# Mutating a nanobody against a DUF1330 domain-containing protein

The target was a DUF1330 domain-containing protein from Gammaproteobacteria: MIFKTVVATLFTLSGLAPALAATPAYYIAEFQATDLDAIKPYSAQVESTFRPFGGRFIVRGGEPDVKEGFGAQGRLVVIKFESLKNAQDWYSSVAYQKIIPIRHRAGNSRTYIVEGLPELAPVTP

The binder began as this nanobody: QVKLEESGGGLVQAGGSLRLSCAASGRTESIHWMGWFRQTPGKERELVAAIVIEIDNTHYADSVKGRFTISRDNAKSTVYLQMNSLKPEDTAVYYCAAYHLATYQEYWGPGTQVTVSS

This is the structural model for those sequences.
Amino acid sequence: MIFKTVVATLFTLSGLAPALAATPAYYIAEFQATDLDAIKPYSAQVESTFRPFGGRFIVRGGEPDVKEGFGAQGRLVVIKFESLKNAQDWYSSVAYQKIIPIRHRAGNSRTYIVEGLPELAPVTP
Amino acid sequence: QVKLEESGGGLVQAGGSLRLSCAASGRTESIHWMGWFRQTPGKERELVAAIVIEIDNTHYADSVKGRFTISRDNAKSTVYLQMNSLKPEDTAVYYCAAYHLATYQEYWGPGTQVTVSS
């Protein structure tokens, strides 16, 4: 009685980096201007400060449509980063820290960073 | 006043390598970050890699991690992008950019074409 050994060739995707689940992070700002002209230098510069950290706006000064409770305080900004580390490195960066006082003089804000859900990195089909 | 000039783009077969260079001239002493961005027609520019010069901190897009490396030469005010294991989807115009901390201005090079053939 002869048993044929089935050799399963394991295809490793050595030519494709496996897409690890990435956990994005979000900087969220609620901003109520007390001086609309005073915020303009901050608004003109802020994107340059997060650009090297891979940040991008996904909400840029949107006015919340409040459904329940008191809602957000003013207009909403959401900046998405590929990781919590990138968002934290941006926030503590010299370039961003230099412009924070402009925002403080121009209005009231509540700001926080939160991790989102894990995402698969884009891969070619 | 900062001027950026890219070089090293071109045509390469998939799996190949290219090295891009970006030379900065003018008032370079207050540059906070330099980086590489790419753009395909009909799409927005996207980060490829950046270096925050003061702390020598590097950041990469997820799509290029492990394949691309950014580095710099302080003596020449030059940043490099080593691109290995190139794919057809890396085909784009590659732009060098810098942010000047004293003037709060971004500077951009004219771009260099990278074309990866299958």

The site was mostly helical. Target residues S48, R51, P52 and F53 formed a patch that met all three of the nanobody's CDR loops and part of its framework, while CDR3 also reached target Q45, V94, A95, K98 and I99. Residues are numbered sequentially along each chain, not by an antibody scheme.

However plausible they look, the structures and binding effects described here were all computed, not measured. At each step, a script mutated the best design so far, called the baseline.

1. N57S/H100D/T103E changed three binder residues with little part in the interface. N57 in CDR2 only grazed target K85 and D89, and the other two, in CDR3, had no lasting contacts. The variant ranked higher and became the baseline. None of the new side chains engaged the target steadily, although framework L47 now lay against target P52 and G54. The benefit may have been indirect, and no single mutation could be credited.

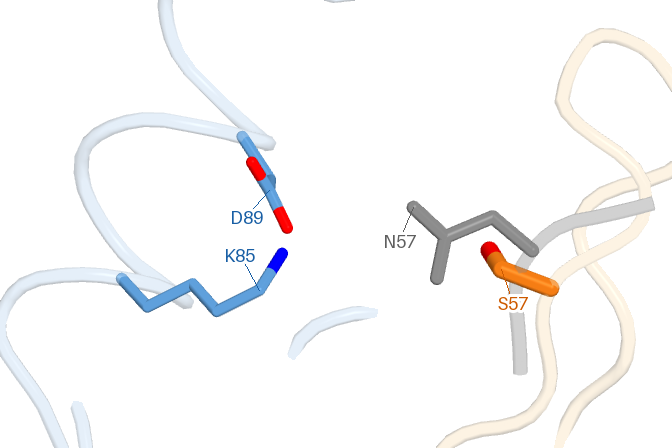
N57S near target K85 and D89, with the old side chain in gray, the new one in orange and target residues in blue. Throughout, dashed lines are the polar contacts of just the one model drawn; a bond that most other predictions lack is treated as absent in the text.

2. E106I replaced a CDR3 glutamate that hydrogen-bonded to target S48, formed a salt bridge with target R51 and packed against both. It was predicted to be highly damaging. The nanobody could no longer be placed reliably on the target, probably because isoleucine can neither accept a hydrogen bond through its side chain nor balance arginine's charge.

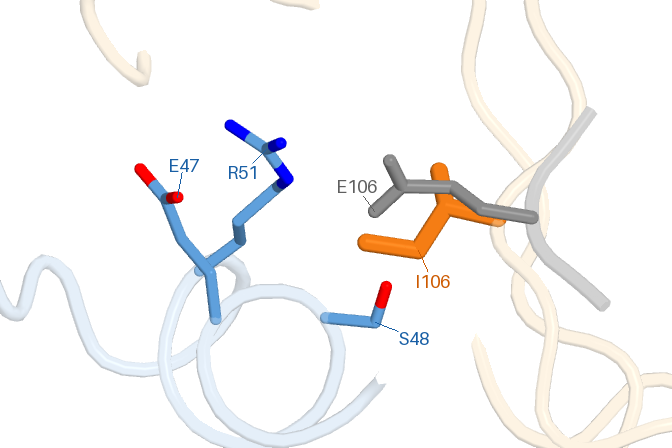
E106I overlaid on the baseline pose, with target E47, S48 and R51.

3. H32D/V52I altered a CDR1 histidine resting on target A95 and a CDR2 valine touching target P52 and F53. This pair ranked far lower, and its binding mode was uncertain. A charge beside the nonpolar A95 or extra bulk near P52 might have been responsible, but this step could not separate the two.

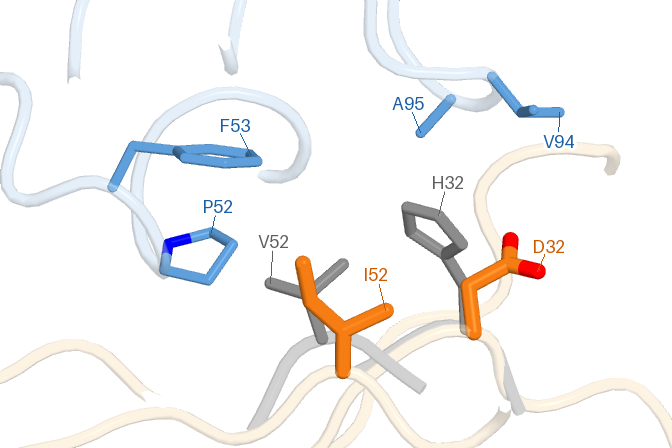
H32D/V52I overlaid on the baseline pose, with target P52, F53, V94 and A95.

4. E106V put a small, branched side chain in place of the glutamate paired with target S48 and R51. By the model, the variant was much less likely to bind. No convincing complex emerged, and since valine is smaller than isoleucine, lost polar bonds seemed a better explanation than crowding.

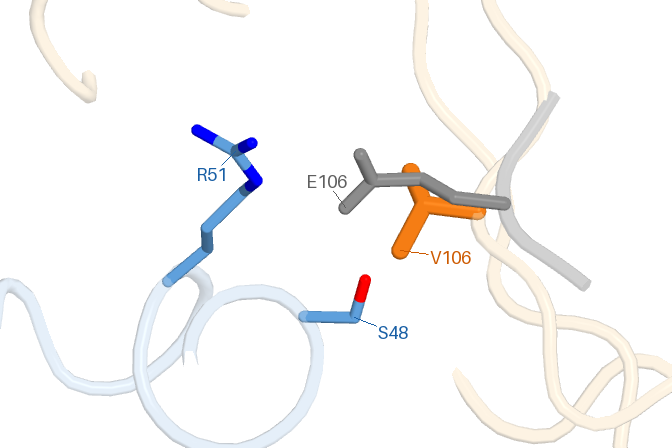
E106V on the baseline pose, beside target S48 and R51.

5. L101I/A102E changed neighbors in CDR3, where the leucine touched target A95 and K98 and the alanine had no stable partner. The combination was predicted to be beneficial and was carried forward. I101 kept the leucine's contacts and added target V94, while E102 formed a salt bridge with target K98. Closer nonpolar packing, the new charge pair or both could have supplied the gain.

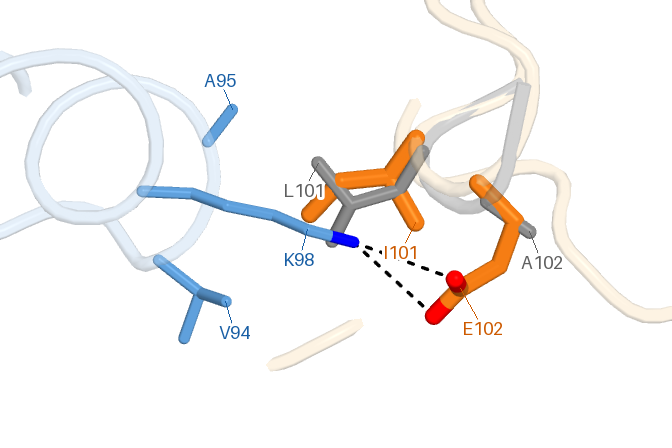
L101I/A102E with target V94, A95 and K98.

6. V52T/I101V/Y104F involved three of the binder's packing residues: V52 on target P52 and F53, I101 on target V94, A95 and K98, and CDR3's Y104 on target Q45, K98 and I99. The result ranked far lower. T52 only skimmed F53, V101 lost V94, and F104 lost K98. Binder E54 also gave up a hydrogen bond to the V94 backbone. Several small losses may have added up, conservative as each mutation looked.

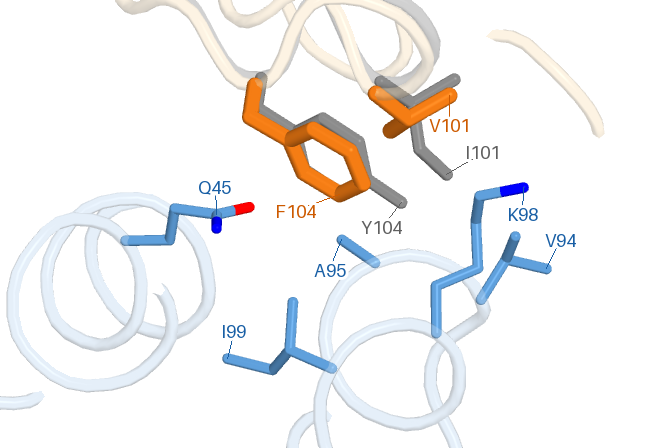
I101V/Y104F with target Q45, V94, A95, K98 and I99.

7. Before E54L/Y99I/Y104H, E54 in CDR2 touched target V94 and hydrogen-bonded to its backbone, Y99 in CDR3 leaned on target S48, and Y104 covered target Q45, K98 and I99. The triple mutation was predicted to be strongly deleterious. It left no dependable pose to inspect, so the loss of either tyrosine's broad ring or of the glutamate's hydrogen bond remained a possible cause.

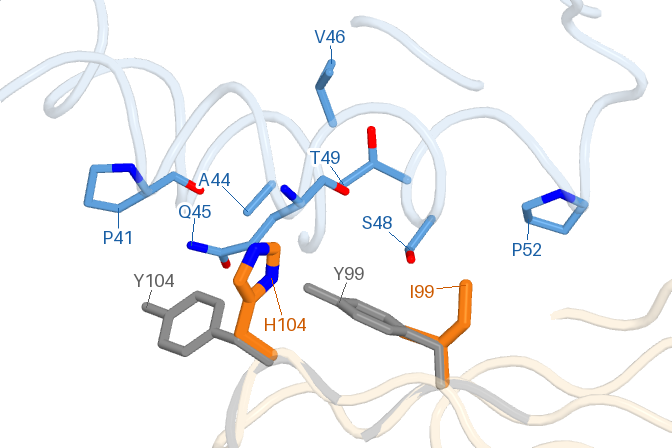
Y99I/Y104H on the baseline pose, with target residues including Q45, S48 and P52.

8. E106L exchanged the glutamate bonded to target S48 and R51 for a leucine of roughly similar size. The design ranked far lower and had no well-defined placement. Three differently shaped hydrophobic residues had now fared alike here, suggesting that the carboxylate itself mattered.

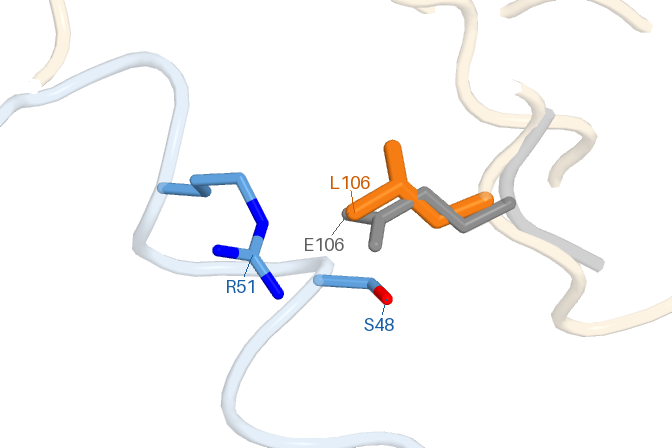
E106L on the baseline pose, next to target S48 and R51.

9. V52I, on its own, added a carbon to the binder valine that touched target P52 and F53. It was predicted to be advantageous and joined the baseline. The contacts did not explain why: I52 touched only P52, binder H32 lost target A95, and binder E54 lost target V94. The result did point to H32D as the likelier problem in step 3, although the baseline had changed since then.

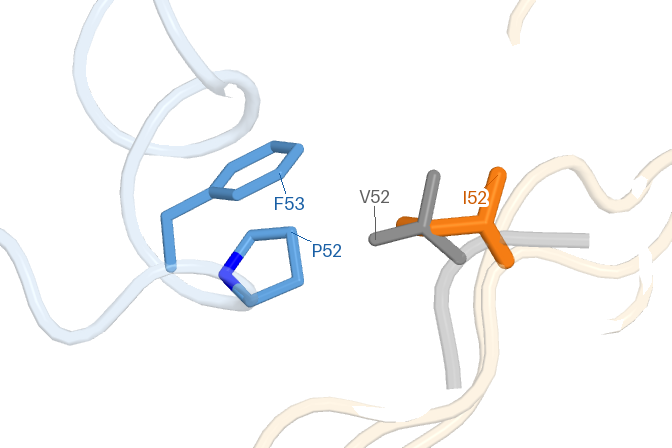
V52I with target P52 and F53.

10. A50V/Q105S enlarged a CDR2 alanine lying against target P52 and shortened a CDR3 glutamine that just brushed target Q45. The model made this variant far less likely to bind and offered no trustworthy complex. Since Q105 had so little contact, crowding of the target's rigid proline by valine seemed the more plausible cause, though neither mutation was tested alone.

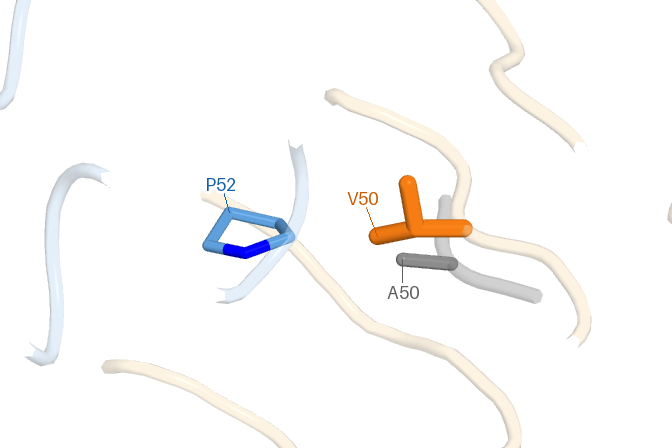
A50V beside target P52.

11. W33F/A50V combined the same change next to target P52 with one in CDR1, where W33 packed against target R51 and P52 and hydrogen-bonded to the backbone of target S48. Together they were predicted to be severely damaging, and the pose became unreliable. Phenylalanine lacks tryptophan's ring NH and could not have kept that bond. However, A50V was shared with the previous step and might have accounted for both outcomes.

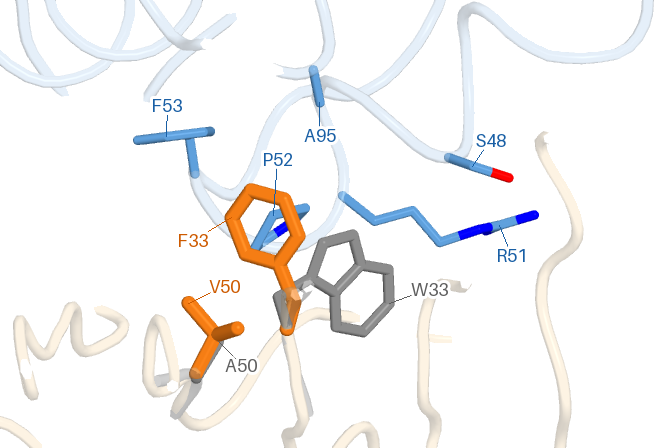
W33F/A50V on the baseline pose, with target S48, R51, P52, F53 and A95.

12. Y99L/E102M/E106R changed three polar CDR3 residues. Y99 hydrogen-bonded to target Q45 and touched target S48, E102 paired with target K98, and E106 bonded to target S48 and R51. The variant ranked far lower, with no clear docking arrangement. The mutations removed the acidic partners of both K98 and R51, and an arginine facing R51 probably added repulsion.

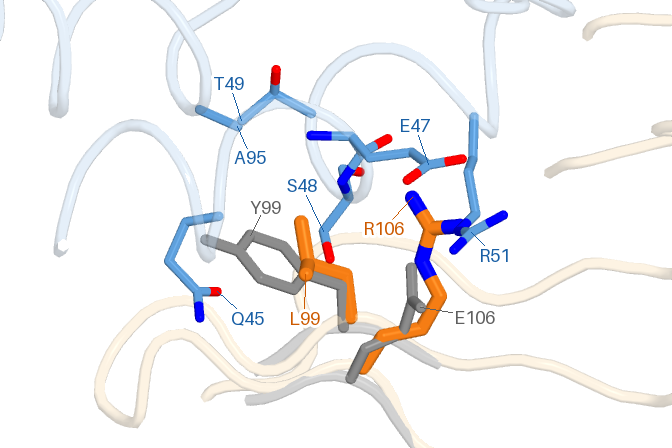
Y99L/E106R on the baseline pose, with target residues including Q45, S48 and R51.

13. Y99L alone replaced the tyrosine that hydrogen-bonded to target Q45 and rested on target S48. This single mutation was predicted to be highly deleterious. Even with both CDR3 glutamates intact, the nanobody found no convincing position. Leucine presumably could not stand in for the flat ring, the hydroxyl or both.

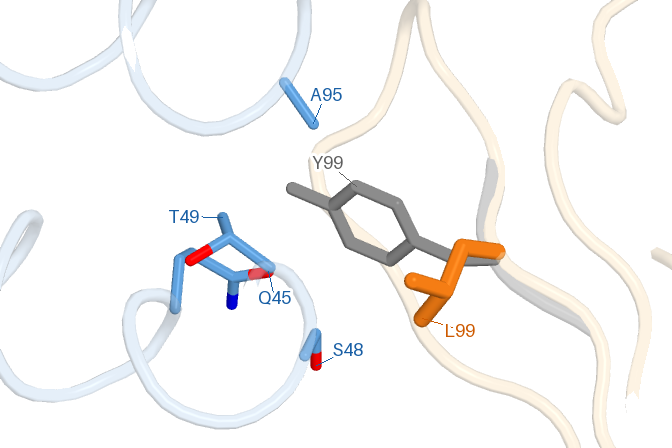
Y99L on the baseline pose, with target Q45, S48, T49 and A95.

14. I52V/Y104G restored the valine beside target P52 and removed the side chain spanning target Q45, K98 and I99. The design ranked lower. V52 touched target P52 and F53 again, and binder H32 and E54 regained their packing on target A95 and V94. But G104 hardly reached Q45, and binder E102 lost its salt bridge to K98. Undoing step 9 probably cost something, and a flexible glycine may also have loosened CDR3.

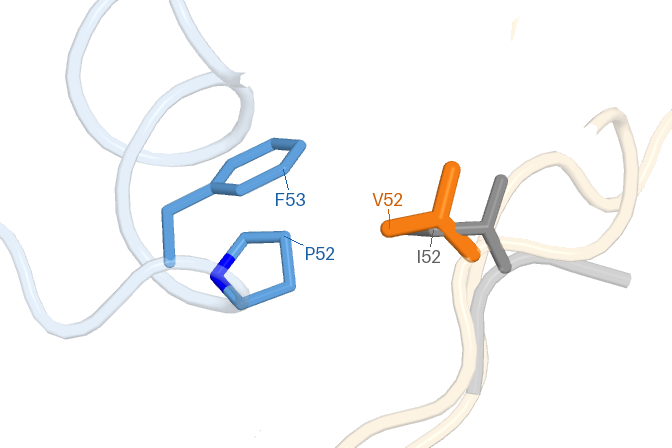
I52V with target P52 and F53.

15. I52H/Y99F/Y104H replaced the isoleucine on target P52, the tyrosine at target Q45 and S48, and the tyrosine across target Q45, K98 and I99. Binding was much less likely, by the model, and the complex was too uncertain to read. Phenylalanine lacks the hydroxyl for a bond to Q45, and the polar histidines may have packed poorly, but these effects could not be separated.

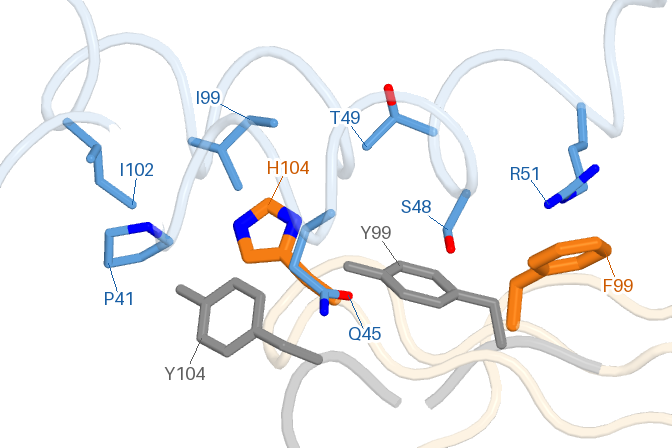
Y99F/Y104H on the baseline pose, with target residues including Q45, S48 and I99.

16. I101L/Y104D returned to leucine where isoleucine touched target V94, A95 and K98, and put aspartate where tyrosine met target Q45, K98 and I99. The pair was predicted to be damaging. L101 kept its backbone hydrogen bond to K98 but lost V94, and D104 touched only Q45. Binder E102 lost its salt bridge, and binder E106 no longer packed against target S48. As in step 14, removing the ring at 104 coincided with losing that bridge, so the ring may have helped position K98.

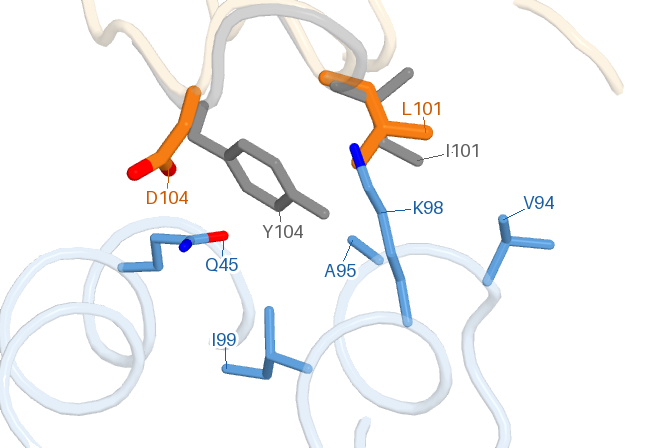
I101L/Y104D with target Q45, V94, A95, K98 and I99.

17. A50L placed a larger side chain where the binder's alanine met target P52. It ranked far lower and yielded no reliable pose. Together with both variants carrying A50V, this suggested that there was room for little more than a methyl group against the proline.

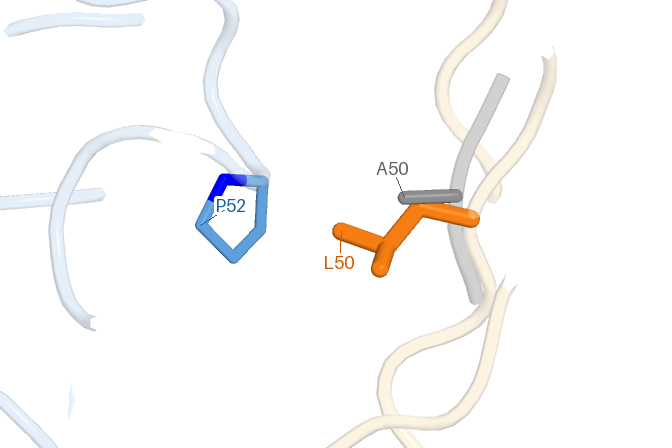
A50L beside target P52.

The best design came from step 9. It carried V52I/N57S/H100D/L101I/A102E/T103E and ranked far higher than the starting nanobody, with moderate confidence in its predicted interface.

Its sequence was: QVKLEESGGGLVQAGGSLRLSCAASGRTESIHWMGWFRQTPGKERELVAAIIIEIDSTHYADSVKGRFTISRDNAKSTVYLQMNSLKPEDTAVYYCAAYDIEEYQEYWGPGTQVTVSS

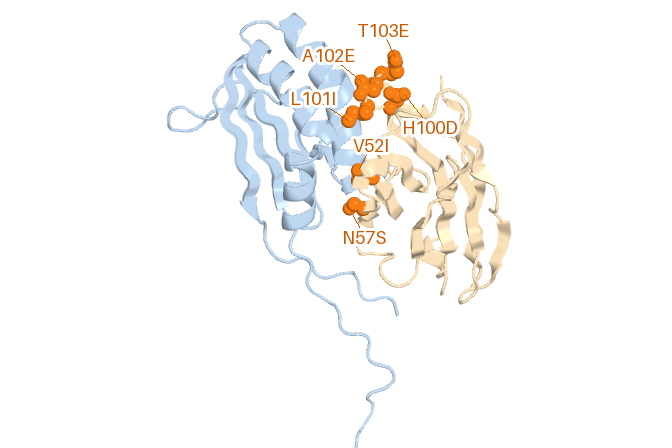
The final complex, with the target in pale blue, the binder in pale orange and side chains that differ from the start as orange spheres.

Around target S48, R51 and P52, the predictions favored polar bonds beside close packing. Binder position 106 called for glutamate, pairing with S48 and R51, and position 99 for tyrosine, reaching S48 and target Q45. Against P52, the binder did best with a small alanine at 50 and isoleucine at 52. Binder W33 also covered this patch, supported by framework F37, L47 and W108, though none of these was mutated alone.

Around target V94, A95, K98 and I99, the predictions favored isoleucine at binder position 101, glutamate at 102 and tyrosine at 104, combining nonpolar packing with a charge partner for K98. That evidence came entirely from combined mutations. The clearest changes to avoid were a hydrophobic residue at binder position 106, leucine at 99 and extra bulk at 50. With less certainty, the predictions also argued against aspartate at 32 and against giving up the tyrosine at 104.